# A minibinder against an arginine-rich face of a CbbQ/NirQ/NorQ protein

One target arginine stands out at this site: in the starting model, acidic, aliphatic, aromatic and even basic side chains of the binder gather around it. It belongs to a CbbQ/NirQ/NorQ C-terminal domain-containing protein, and the binder is a helical miniprotein of 84 residues.

Target sequence: MLNEAFLERFPVTFEQEYPSTSIEQKILSKLCSDADFCKRLADWADIIRKTFYDGGIEEIISTRRLVHIVRAYNIFGDKAKAIQVCVNRFDDETKQAFLELYDKVDADFVMPVDETPTV

Starting binder: SRERRERIDEIYDKSLDQAMKIKEKIDYLKERGENPKLVKILEKLLKKFEKLYMYFVMNNATEKEVQELEKIAKSIVKYYLSEQ

Predicted structure:
């Protein structure tokens, strides 16, 4: 197993600007005991980054952002709120794209359809 | 702009760091069975913080409003967690 510093010295690391999905999942798992959630978050960020690389979207979700999602989940006890905290920081087009991609990694995810609060 | 979004995100992150200290204190006290009145106060304050945090996120709060959120979290930490 190669550490990040070693991987950064080889050309292969230039194709991946971000930690591998398994490394990212391990980072999140140190902060969150829900292994399935950590895996879904890492897979989600990977799909977003691949879509960004292919020119399909103009934003990514960093590892730092994933850590903050996990922290929000730990404090609020609600995975959907934690996801919303992240995606609502982006414009509507990006938010919609991110949510559509999250639906691909989480079979239980319910897509938010109304951004206007009801009274 | 992206730069303004990143500044506001950093402030949100700092407020969440403070709220994590509150959550850790609650968990510590509950695990030891200590200070049940303080636990109830902190739980209520953390729930109010959560509601305000989510309201600001969902309504694209201004940098000034998010700075107030951080100040609120810091004040709770200072008043209730610095009792030595």
């Amino acid at each position: 197993m190669l550490n990040e510093a070693f991987l950064e010295r080889f050309p292969v690391t230039f194709e991946q600007e971000y930690p591998s999905t398994s490394i990212e999942q391990k980072i999140l798992s140190k902060l969150c005991s829900d292994a399935d959630f950590c895996k879904r978050l890492a897979d989600w960020a990977d799909i977003i980054r691949k879509t960004f690389y292919d020119g399909g979207i103009e934003e990514i979700i960093s590892t730092r952002r994933l850590v903050h999602i996990v922290r929000a989940y730990n404090i609020f006890g609600d995975k959907a709120k934690a996801i919303q905290v992240c995606v609502n920081r982006f414009d509507d087009e990006t938010k919609q794209a991110f949510l559509e991609l999250y639906d691909k990694v989480d079979a239980d995810f319910v897509m938010p359809v109304d951004e206007t609060p009801t009274v | 702009s992206r730069e303004r979004r990143e500044r506001i995100d950093e402030i949100y992150d700092k407020s969440l760091d403070q709220a994590m200290k509150i959550k850790e204190k609650i968990d510590y006290l509950k695990e030891r069975g200590e200070n049940p009145k303080l636990v109830k106060i902190l739980e209520k304050l953390l729930k109010k913080f959560e509601k305000l945090y989510m309201y600001f996120v969902m309504n694209n709060a201004t940098e000034k409003e998010v700075q107030e959120l951080e100040k609120i979290a810091k004040s709770i930490v200072k008043y209730y967690l610095s009792e030595q």

That arginine is R89. The binder's helix 1 runs past it and past the target's R65 and H68, then reaches a hydrophobic patch formed by target residues A72, I75, F76 and V85. Helix 2 lies against the same patch. The structures here are predicted, and every effect on binding is a computed judgement of the modelled interface, not a measurement. Each trial makes a mutation in the best design so far, called the reference, and is compared with it.

## Helix 1 and the target's R89

The first trial, Y12E, puts a glutamate in place of a binder tyrosine that rests against the target's R89. The design ranks far worse, and the prediction cannot place the binder with confidence. An acid beside an arginine sounds reasonable, but an aromatic ring offers a broad surface for the arginine to lie on, and that support is probably what goes missing.

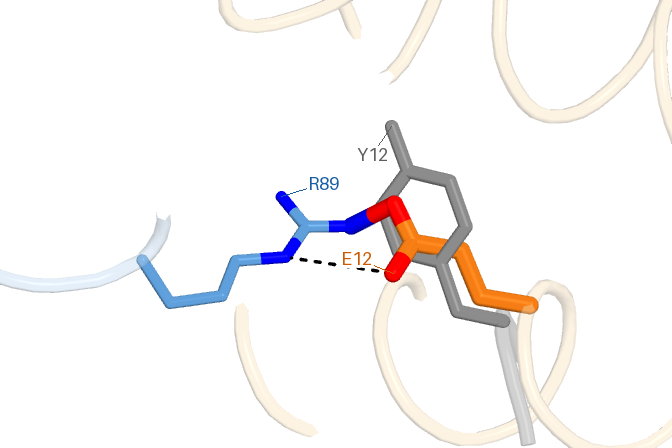
Y12E beside the target's R89, with the old side chain in gray, the new one in orange and target residues in blue. Throughout, dashed lines are the polar contacts of just the one model drawn; the discussion ignores those that don't recur across predictions.

Y12D replaces the same ring on R89 with the shorter acid, and it ranks worse than the reference. The aspartate does form a salt bridge with R89 and a hydrogen bond to the target's H68. However, binder residues R2 and R5 lose their salt bridges to the target's E59, and R5 comes off the target's F90. The new polar contacts apparently cannot make up for the ring and for these losses.

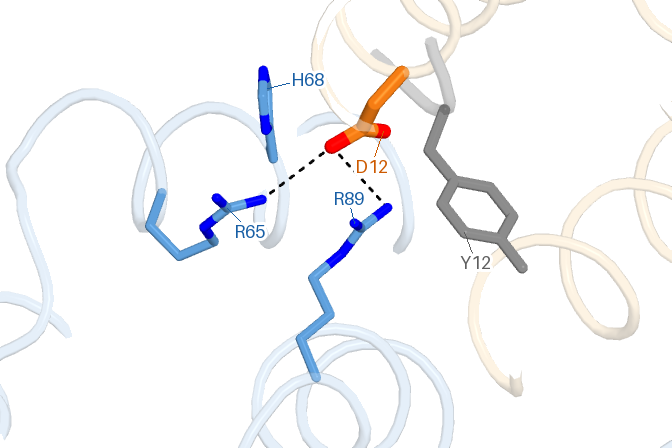
Y12D with target residues R65, H68 and R89.

Near the start of helix 1, the binder's R5 pairs with the target's E59 and lies against R89 and F90. Changing it to isoleucine, R5I, gives a design that ranks worse. Isoleucine only grazes R89, and the binder's R2 also loses its bridge to E59. At the target's N88, binder V57 gains a backbone hydrogen bond while binder M58 loses contact. The arginine likely supplies both charge and reach, which a short branched side chain lacks.

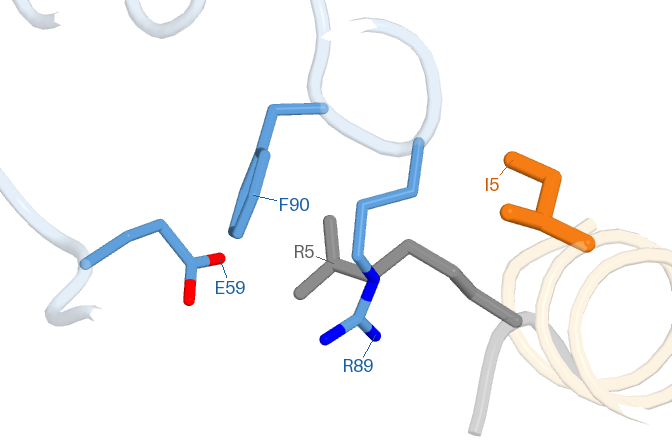
R5I with target residues E59, R89 and F90.

I8V trims a carbon from another binder side chain that touches the target's R89. The ranking is about the same, so the starting design remains the reference. Valine makes only glancing contact with R89, which suggests that close packing from this position matters little.

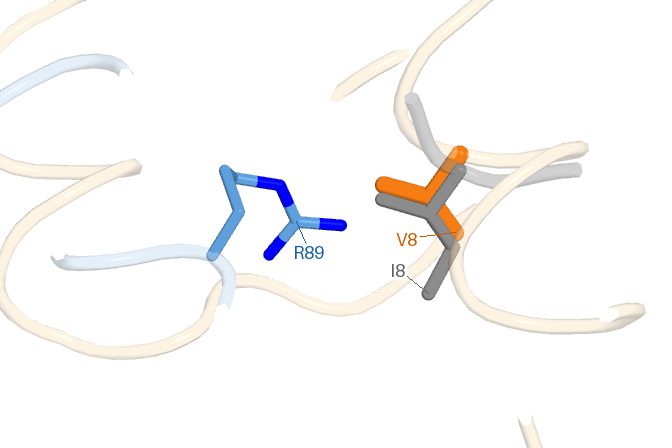
I8V beside the target's R89.

## The hydrophobic patch and the charges around it

On helix 2, the binder's M54 lies across target residues F76, K81 and V85. With M54E, the design ranks far worse. The glutamate touches K81 and forms a salt bridge with it, but gives up F76 and V85. The binder's E50 loses its own bridge to K81, and binder residues A19 and L46 leave the target's I75. In effect one ion pair replaces another, and the likely cost is the hydrophobic packing lost along the way.

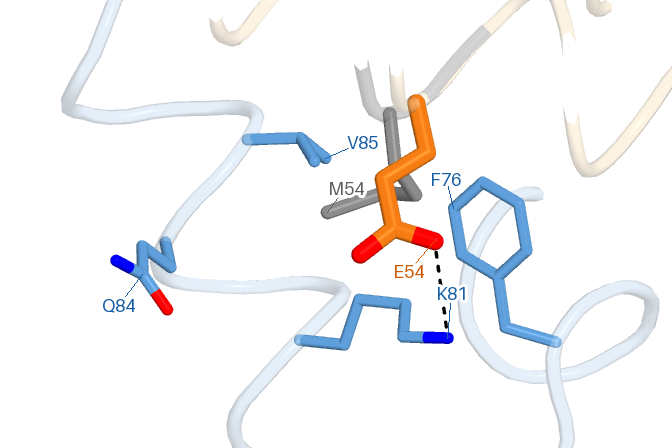
M54E with target residues F76, K81, Q84 and V85.

Back on helix 1, the binder's D9 forms salt bridges with the target's R65 and R89 and also sits snugly against R89. D9L, which has a similar branched shape but no charge, ranks far worse. No reliable binding arrangement emerges. A carboxylate probably helps these neighbouring positive charges sit within an interface, and leucine offers them no compensation.

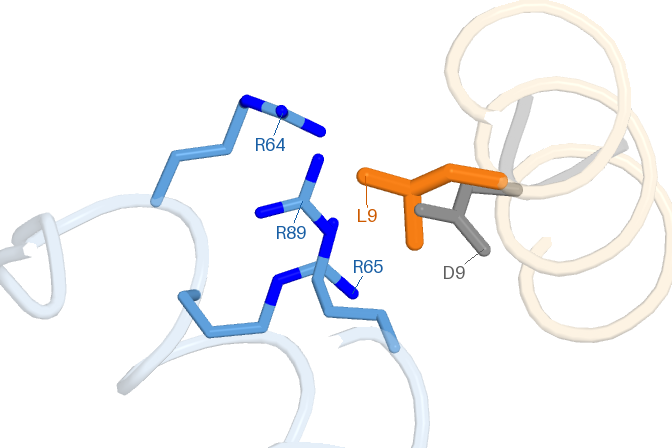
D9L with target residues R64, R65 and R89.

D9E keeps the charge between those arginines and lengthens the side chain by a methylene. This variant ranks worse. The glutamate touches both R65 and R89 but makes a salt bridge only with R65, while binder V57 picks up a backbone hydrogen bond to the target's N88. The position seems to depend on geometry as well as charge, with aspartate holding its carboxylate where both arginines can reach it.

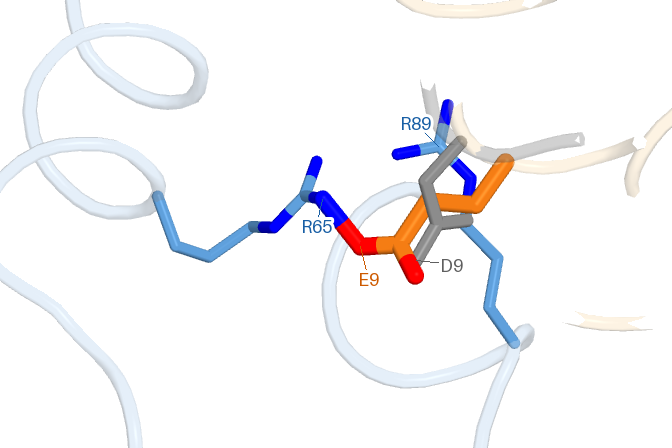
D9E with the target's R65 and R89.

The binder's E50, on helix 2, leans on the target's F76 and pairs with K81. Replacing it with tyrosine, E50Y, leaves the design ranking worse. The binder shifts on the target, and the tyrosine hydrogen bonds to H68 and contacts R71 and I75. Helix 1 changes partners too: its R5 gives up the target's E59 and touches D91, its D9 trades packing against R89 for a backbone hydrogen bond, and its D13 loses packing against H68 while gaining a salt bridge to R65. The E50 link to K81 may help hold the original alignment.

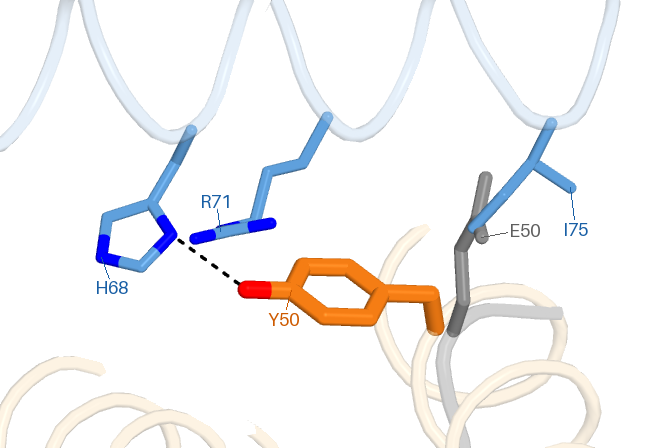
E50Y with target residues H68, R71 and I75, the old binder laid onto the new pose.

From helix 1, the binder's L16 reaches into the patch at target residues A72, I75 and F76. L16F makes it larger and aromatic, and the result ranks far worse. Phenylalanine keeps those partners and adds the target's H68 and R71, while binder M54 loses contact with K81. The contacts alone do not explain so large a drop. Possibly the rigid ring fits less comfortably than leucine, even though it touches more of the target.

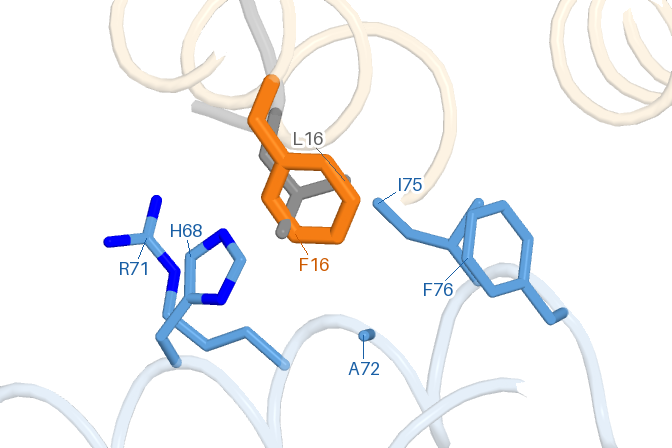
L16F with target residues H68, R71, A72, I75 and F76.

L46S puts a small polar residue on helix 2, where the binder's leucine meets the target's I75. It ranks far worse. Serine makes no lasting contact with the target, and the binder's A19 also loses I75. Both helices appear to cooperate in covering that isoleucine, so removing the leucine may loosen more than its own contact.

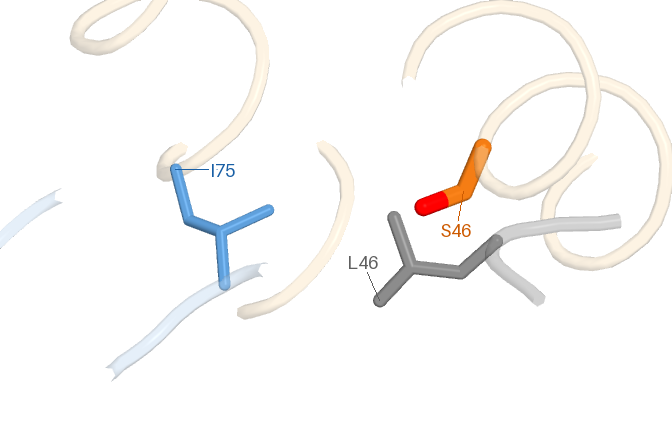
L46S beside the target's I75.

## Along helix 2

The binder's V57 sits against the target's V85, and V57I extends it by one carbon. The design ranks better and becomes the new reference. Isoleucine keeps V85 and also reaches the target's N88 and R89. Binder D9 no longer packs against R89, though its salt bridges remain. The added carbon plausibly fills spare room between the hydrophobic patch and the arginine while preserving valine's branched shape.

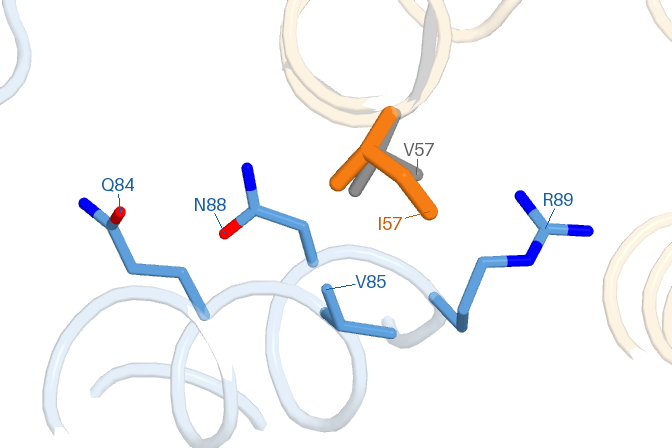
V57I with target residues Q84, V85, N88 and R89.

With V57I carried forward, E43Q removes the charge from a helix 2 residue that has no consistent contact with the target. The design ranks about level with the reference, and the mutation is not kept. Glutamine does not engage the target either, so this charge probably has little bearing on the interface.

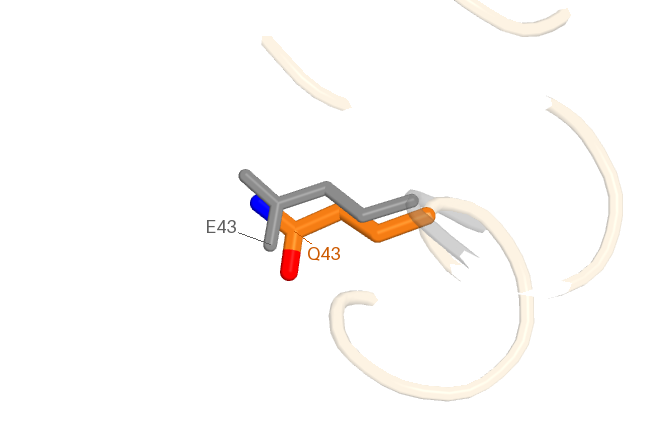
E43Q on the binder, with no target residue near enough to be drawn.

## The target-facing side of helix 1

Y12E is now tried in the V57I background, again replacing the binder ring that lies on the target's R89. It ranks far worse, and the binder's placement is uncertain. The extra contact that I57 makes with R89 does not seem to substitute for the tyrosine.

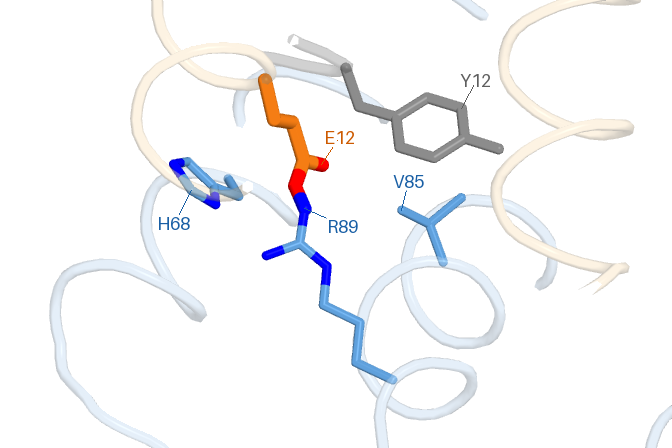
Y12E with target residues H68, V85 and R89.

D9E also returns in this background, where the binder's aspartate still bridges the target's R65 and R89. This time the design ranks far worse, with no dependable model of the complex. Both glutamate trials point toward a need for the shorter acid. There are no reliable contacts to explain why the penalty is larger here.

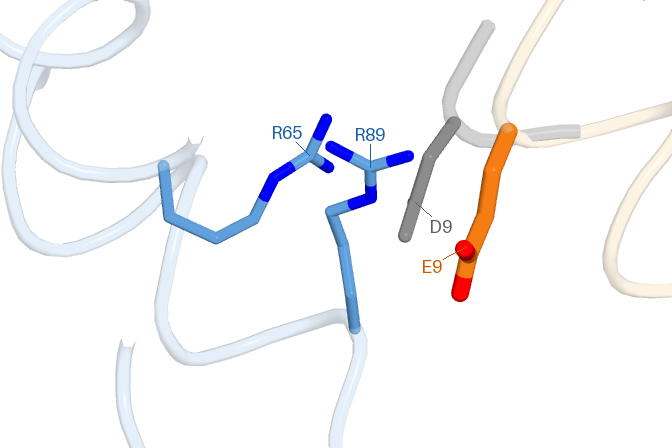
D9E in the V57I background, with the target's R65 and R89.

One helical turn along, the binder's D13 touches and hydrogen bonds to the target's H68, and in the current reference it also forms a salt bridge with R64. Lengthening it with D13E produces a design that ranks better and takes over as the reference. Glutamate keeps the R64 bridge and the packing against H68 but drops the hydrogen bond, so the contacts do not account for the gain. Perhaps the longer side chain reaches R64 with less strain.

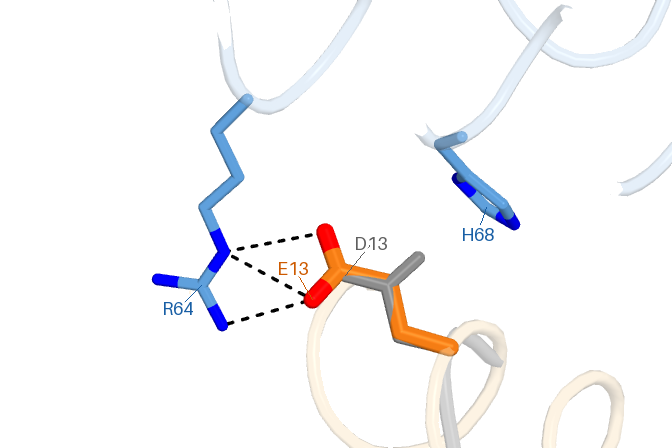
D13E with the target's R64 and H68.

In the D13E/V57I reference, the binder's L16 nestles among target residues R71, A72, I75 and F76. L16Y ranks far worse, and the prediction finds no convincing way to seat the binder. Taken with the phenylalanine result, this suggests that the site accommodates an aromatic ring poorly. Tyrosine may carry the added cost of burying a hydroxyl group.

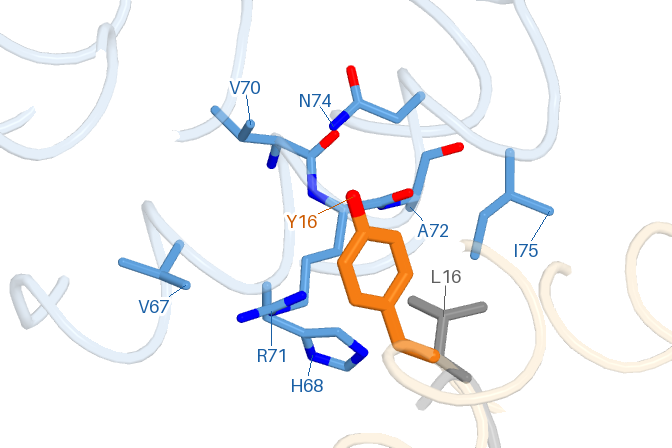
L16Y laid onto the earlier design's pose, with target residues including H68, R71, A72 and I75.

## The whole interface

The best design overall is D13E/V57I. It ranks far better than the starting design, and its interface is predicted with confidence.

Final binder: SRERRERIDEIYEKSLDQAMKIKEKIDYLKERGENPKLVKILEKLLKKFEKLYMYFIMNNATEKEVQELEKIAKSIVKYYLSEQ

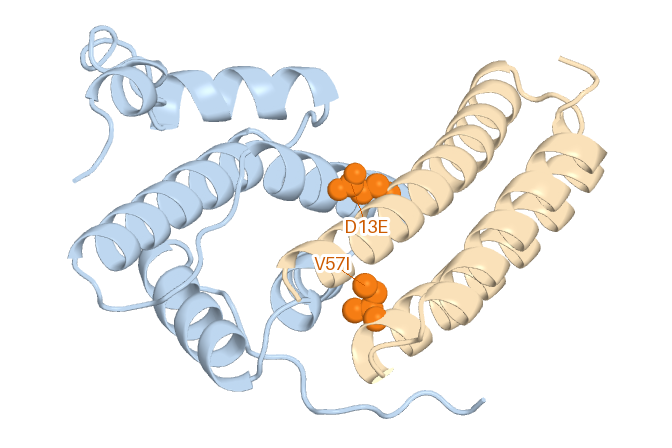
The final complex, with the target in pale blue, the binder in pale orange and the side chains changed by D13E/V57I as orange spheres.

At the basic end of the site, the predictions favor a binder that surrounds the target's R89 with both charge and packing. That means aspartate at binder position 9 to bridge R65 and R89, tyrosine at 12 to lie against R89, and isoleucine at 57 to span V85, N88 and R89. Arginine at binder position 5 ties in the target's E59 and F90. The preferred length of an acid depends on where it sits: glutamate ranks better at binder position 13, near R64 and H68, and worse at position 9.

Over the target's hydrophobic patch, the predictions favor nonpolar, nonaromatic side chains at binder positions 16, 46 and 54: leucines at the first two to cover I75, and methionine at the third across F76 and V85. Glutamate at binder position 50 pairs with the target's K81 alongside them. Binder positions 8 and 43 tolerate the conservative changes tried. For predicted binding, the changes to avoid are aromatic rings at binder position 16, tyrosine at 50, a small polar residue at 46, loss of the charge at 5 or 9, and trading the packing at 12 or 54 for an acid, even with a positive target residue close by.